User: How can a nanobody grip a helical surface that mixes small and greasy side chains with polar and charged ones? The target is the flagellar protein FliT from Gallaecimonas.

Target sequence: MTPPLKVQIDALARTLLASAKAREWLALARHDQTTAKLLDSLKPVPAELTAALANLKRAHQEAMALAEAEKQRLSGQINHVRDNQEGLRAYRQMEEIA

Starting nanobody, numbered sequentially along its chain: EVQLQASGGGFVQPGGSLRLSCAASGATSGMPLMGWFRQAPGKEREFVSAISTGGGPTHYYADSVKGRFTISRDNSKNTVYLQMNSLRAEDTATYYCAWWGPGRSGGTYLYWGQGTQVTVSS

This is the structural model for those sequences.
Amino acid sequence: MTPPLKVQIDALARTLLASAKAREWLALARHDQTTAKLLDSLKPVPAELTAALANLKRAHQEAMALAEAEKQRLSGQINHVRDNQEGLRAYRQMEEIA
Amino acid sequence: EVQLQASGGGFVQPGGSLRLSCAASGATSGMPLMGWFRQAPGKEREFVSAISTGGGPTHYYADSVKGRFTISRDNSKNTVYLQMNSLRAEDTATYYCAWWGPGRSGGTYLYWGQGTQVTVSS
């Protein structure tokens, strides 16, 4: 037995956004998996849930955008470190030829 | 594992009030929903009320209890309360506290507390 579907959908929307804003990425991933399984169970989609699902979609999109922005920020930092390591590798190779 | 401790049931006259409490302990992070279900003898279990635990608070009520019951939470204690006013004989039931949250495989599951008995009788 579970809460009514509208209640579950509204709670998931709020929790996705809260997890993303708090940078709790493991929690976000768990909630994303929960969302996917719930949506798979709703085919076909009941008409009375259309507004709640639209809200969930918007929250999900916003949460994923926050996660992607953090991924891009980290990727930029990793690339910067990698460029330093390539330089160190080239310097070490020069010493080995001598 | 989540552990739920429900309390506050009892005997009350019609028109009276009771307040139920449910405290959660254990691994409660990431659980979006806490609430109450009830089951009268010989009837199917029914949803009573729920409150969101993520984002801002959102309150949900079954039509049969709107205007009479109020759910609230104390975030510092991981506790929800159900204030039940204007009680009727039809509210007689075992009330169950529940948390709904993500499961280990990415699905959902319901954490279930022990029931507390509410009896409304003249």

Reply: It has to cover the nonpolar patches while leaving polar groups access to water or a hydrogen-bonding partner. Every structure and change in binding discussed here is computed, not measured.

User: The binder's Ser52, in CDR2, only grazes target Ala11 and Arg14. What's the verdict on Ser52 to Leu?

Reply: Favorable: stronger predicted binding, so this design becomes the current lead. Leucine packs against target Asp10, Ala11 and Arg14, and its backbone hydrogen-bonds to Arg14. It probably covers nonpolar surface that serine cannot reach, though the pose also shifts.

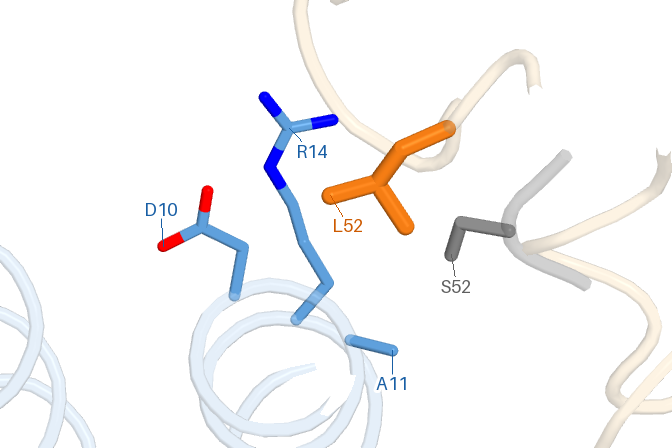
Ser52 to Leu near target Asp10, Ala11 and Arg14, with the old side chain gray, the new one orange and target residues blue. Dashes in these pictures mark polar contacts in a single prediction; a bond that most other predictions lack is treated as absent in the text.

User: Thr108, in CDR3, now has no steady contact. Does Thr108 to Met strengthen or weaken the complex?

Reply: Neither, by prediction, so the current lead stands. Methionine reaches target Leu12 and Thr34, but that packing brings no evident benefit.

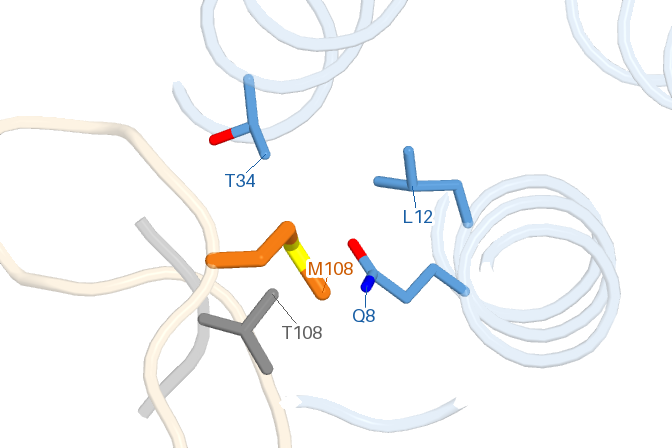
Thr108 to Met near target Gln8, Leu12 and Thr34.

User: Pro32, in CDR1, just brushes target Thr15. What happens to binding with Pro32 to Ile?

Reply: Predicted binding increases greatly, and Ile32 joins Leu52 in the current lead. It packs against target Ala11, Thr15 and His31, suggesting that a compact, branched side chain fits between these helices. The pose shifts, and Leu52 gives up its hydrogen bond.

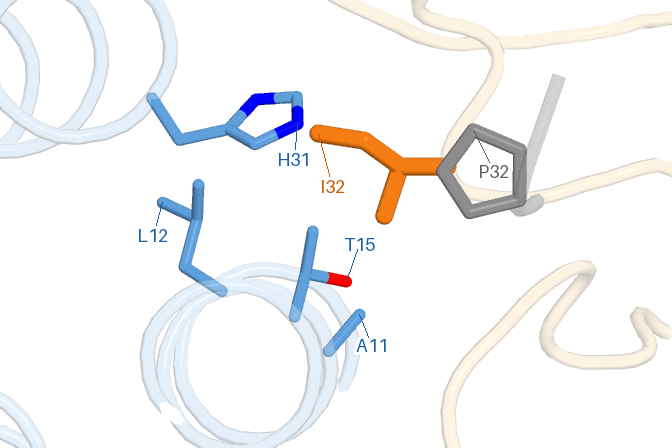
Pro32 to Ile near target Ala11, Leu12, Thr15 and His31, with the old binder laid onto the new pose.

User: Gly106, in CDR3, lightly touches target Gln33, Thr34 and Lys37. After Gly106 to Asn, does the binder hold on more or less avidly?

Reply: Apparently neither; modelled binding looks unchanged, and glycine stays. Asparagine rests against target Gln33, a polar neighbor that seems to tolerate it.

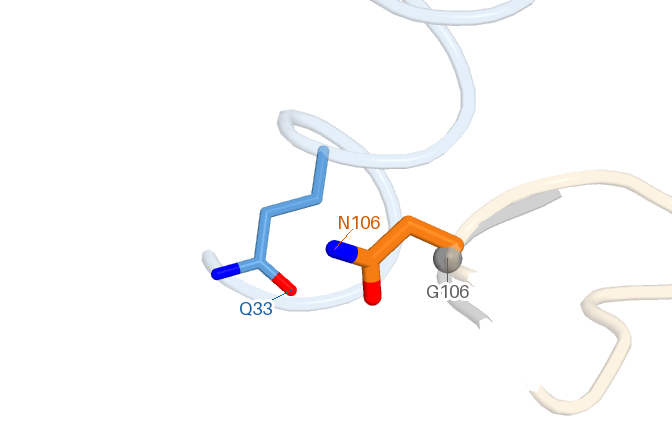
Gly106 to Asn near target Gln33.

User: Suppose that same glycine takes a different swap, Gly106 to Met. What would happen?

Reply: Binding is predicted to weaken, so the swap is dropped. Methionine packs against target Leu12 and Thr34, but the pose shifts and the binder's Ile32 loses target Ala11 and His31. Reaching inward with a long, greasy chain may displace better packing.

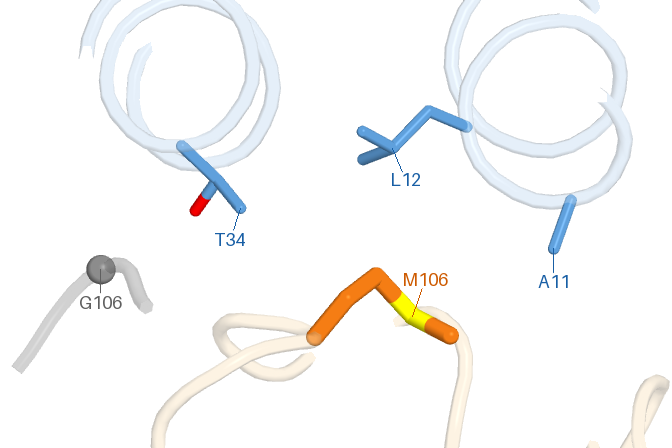
Gly106 to Met near target Ala11, Leu12 and Thr34, with the old binder laid onto the new pose.

User: Trp100, in CDR3, lies against target Pro3, Gln8 and Leu12. What's the verdict on Trp100 to Glu?

Reply: Unfavorable: weaker predicted binding, so tryptophan stays. Glutamate only skims target Ala11, and the pose shifts. A charged, narrower side chain probably cannot replace the broad ring on this largely nonpolar patch.

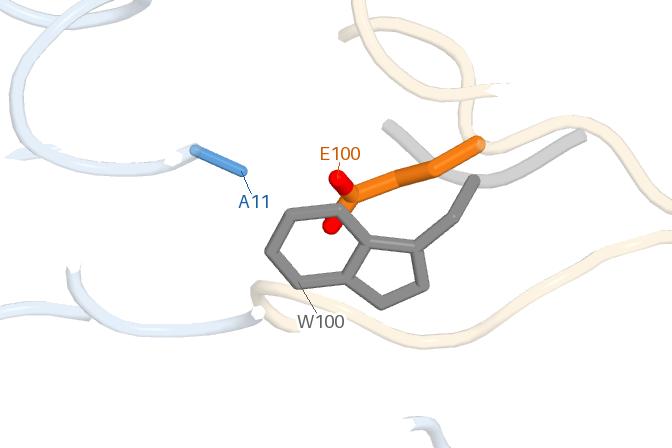
Trp100 to Glu near target Ala11, with the old binder laid onto the new pose.

User: Pro102, also in CDR3, packs against target Arg30 and His31. Does Pro102 to Tyr strengthen or weaken the complex?

Reply: It weakens the modelled complex and is set aside. Tyrosine hydrogen-bonds to target His31 and packs against His31 and Thr34, but leaves Arg30. The ring may be too bulky here, although the contacts alone don't settle that.

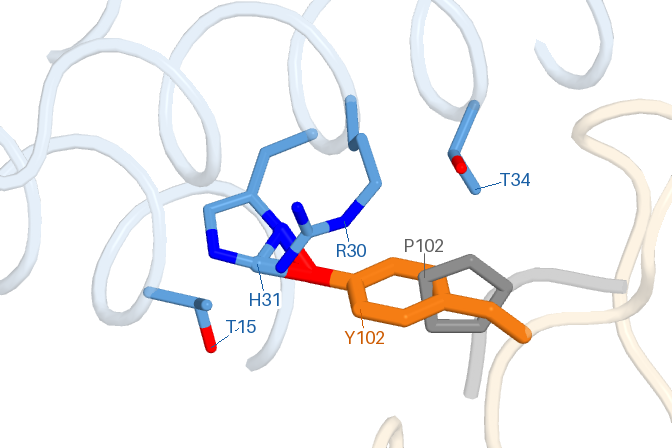
Pro102 to Tyr near target Thr15, Arg30, His31 and Thr34.

User: Ile32 rests on target Ala11, Thr15 and His31. What happens to binding with Ile32 to Thr?

Reply: Predicted binding stays put, and the current lead keeps isoleucine. In a shifted pose, threonine hydrogen-bonds to target Thr15. It is also compact and branched, and its polar bond may offset the lost packing.

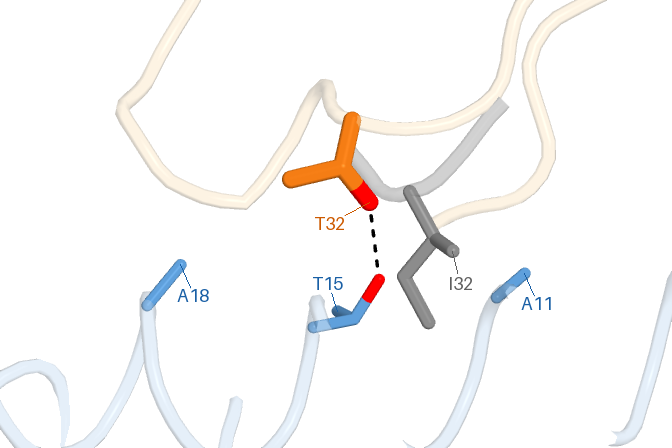
Ile32 to Thr near target Ala11, Thr15 and Ala18, with the old binder laid onto the new pose.

User: From the same isoleucine, does Ile32 to Tyr make the binder hold on more or less avidly?

Reply: Far less avidly, the prediction says, so it is rejected. Tyrosine packs against target Leu12, Thr15, His31 and Thr34 and hydrogen-bonds to the last two. However, the binder's Leu33 loses target Ala11, and its Phe37 loses target Thr2 and Pro3. The ring seems to make room at its neighbors' expense.

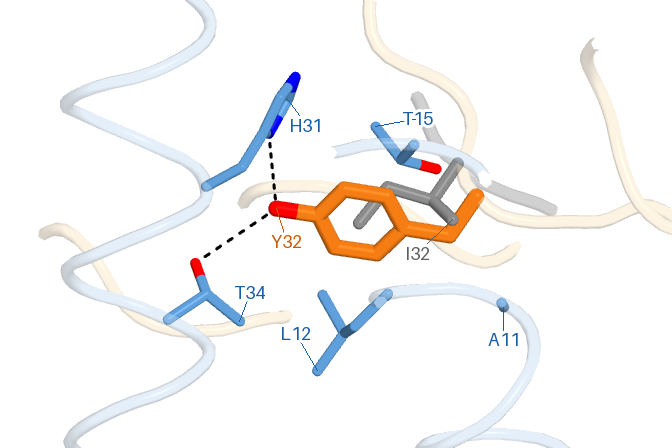
Ile32 to Tyr near target Ala11, Leu12, Thr15, His31 and Thr34.

User: Ser29, in CDR1, grazes target Arg30. Suppose Ser29 to Lys were introduced. What would happen?

Reply: Little change is expected, and serine stays. Lysine also only grazes the arginine, so the like charges can probably keep apart in water.

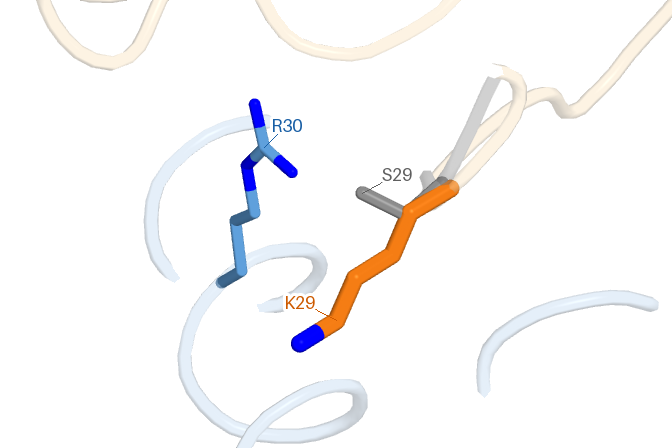
Ser29 to Lys near target Arg30.

User: Ser105, in CDR3, makes glancing contact with target Lys37. What's the verdict on Ser105 to Gly?

Reply: Indifferent: no real change in predicted binding, so it isn't kept. Backbone hydrogen bonds form from the new glycine to target Lys37 and from the binder's Gly106 to target Thr34. They may merely offset the cost of ordering a more flexible loop.

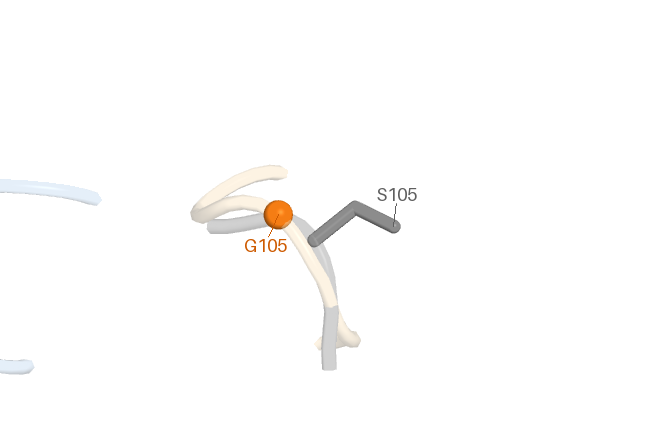
Ser105 to Gly, with no target residue close enough to be drawn.

User: Back at Pro102, against target Arg30 and His31, does Pro102 to Ser strengthen or weaken the complex?

Reply: It strengthens the modelled complex, and the current lead takes on Ser102. Serine keeps the packing with target Arg30 and hydrogen-bonds to His31 and Thr34. The binder's Gly106 also gains backbone bonds to Thr34, and its Leu110 reaches target Thr2. Tyrosine bonded to His31 too, so serine's advantage probably lies in being small as well as polar.

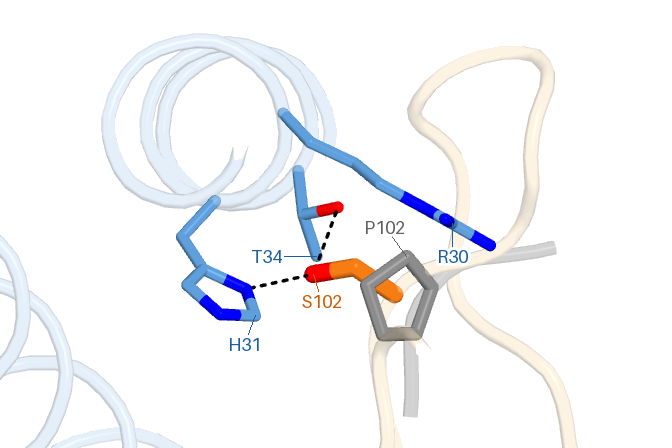
Pro102 to Ser near target Arg30, His31 and Thr34.

User: Ile32 still touches target Ala11, Thr15 and His31. What happens to binding with Ile32 to Phe?

Reply: Predicted binding decreases, so isoleucine remains. Phenylalanine keeps those contacts and adds target Leu12, but the binder's Trp100 loses Leu12 and its Leu110 loses target Thr2. The two rings may compete for space.

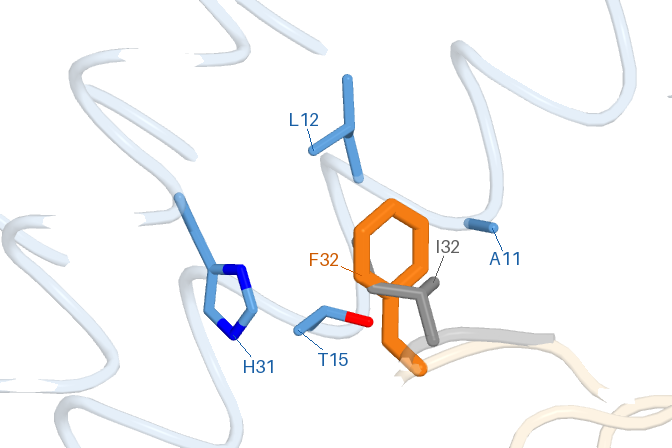
Ile32 to Phe near target Ala11, Leu12, Thr15 and His31.

User: Trp100 covers target Pro3, Gln8 and Leu12. After Trp100 to Ser, does the binder hold on more or less avidly?

Reply: Much less avidly in the model, so the swap is discarded. Serine makes no steady contact, and the binder's Ile32 loses target His31. Together with the glutamate result, this suggests the patch needs a large nonpolar surface over it.

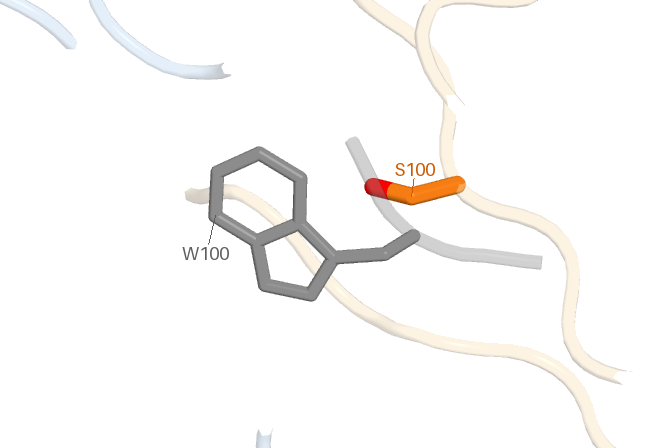
Trp100 to Ser, with the old binder laid onto the new pose and no target residue close enough to be drawn.

User: Leu33, in CDR1, packs against target Pro3 and Ala11. Suppose Leu33 to Gln were introduced. What would happen?

Reply: Binding is expected to weaken sharply, so leucine stays. Glutamine keeps target Ala11 and hydrogen-bonds to Thr15 but leaves Pro3. The pose shifts, pulling the binder's Ile32 off target Ala11 and His31. An amide probably suits this nonpolar spot poorly.

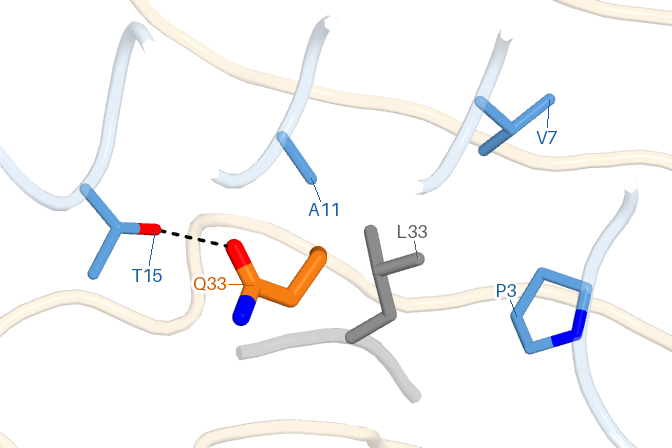
Leu33 to Gln near target Pro3, Val7, Ala11 and Thr15, with the old binder laid onto the new pose.

User: With Ser102 now present, and Ile32 on target Ala11, Thr15 and His31, what's the verdict on Ile32 to Tyr?

Reply: Unfavorable: weaker predicted binding, so the current lead holds. Tyrosine mimics phenylalanine here, adding target Leu12 while the binder's Trp100 loses it. Crowding is again the likely reason.

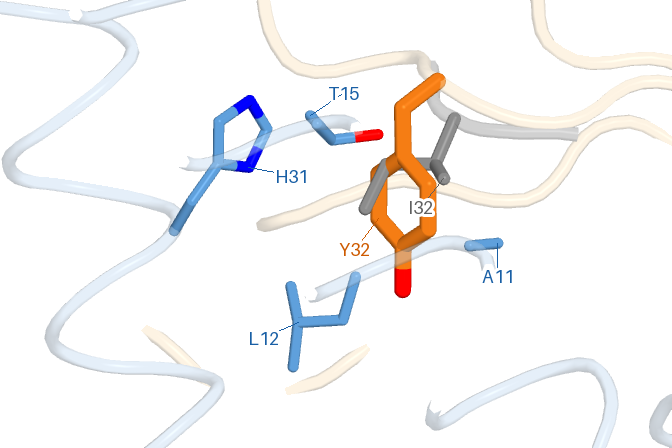
Ile32 to Tyr near target Ala11, Leu12, Thr15 and His31.

User: Which design is best overall?

Reply: The one combining Ser52 to Leu, Pro32 to Ile and Pro102 to Ser. It is predicted to bind far better than the starting nanobody, with a confidently modelled interface.

Its sequence: EVQLQASGGGFVQPGGSLRLSCAASGATSGMILMGWFRQAPGKEREFVSAILTGGGPTHYYADSVKGRFTISRDNSKNTVYLQMNSLRAEDTATYYCAWWGSGRSGGTYLYWGQGTQVTVSS

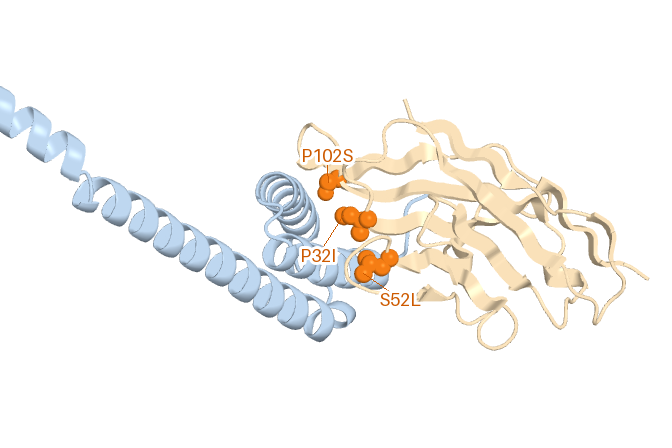
The whole final complex, with the target pale blue, the binder pale orange and side chains that differ from the start as orange spheres.

User: What does this target want from a binder?

Reply: The predictions favor nonpolar cover along its first helix: a broad ring like Trp100 over target Pro3, Gln8 and Leu12, Leu33 on target Pro3 and Ala11, and Leu52 against target Ala11 and Arg14. Binder position 32 suits a compact, branched residue such as isoleucine or threonine beside target Thr15. Position 102 suits a small polar one that bonds to target His31 and Thr34.

The binder's Phe37, Phe47 and Trp112 cover the target's N-terminal stretch, while its Thr58 and Tyr60 hydrogen-bond to target Arg14 and Asp10, respectively, though no swap tests these. The predictions argue against aromatic rings at binder position 32, tyrosine at 102, methionine at 106, and polar replacements for Leu33 or Trp100. Added contacts are a poor guide on their own, since they often come at the cost of a neighbor's fit.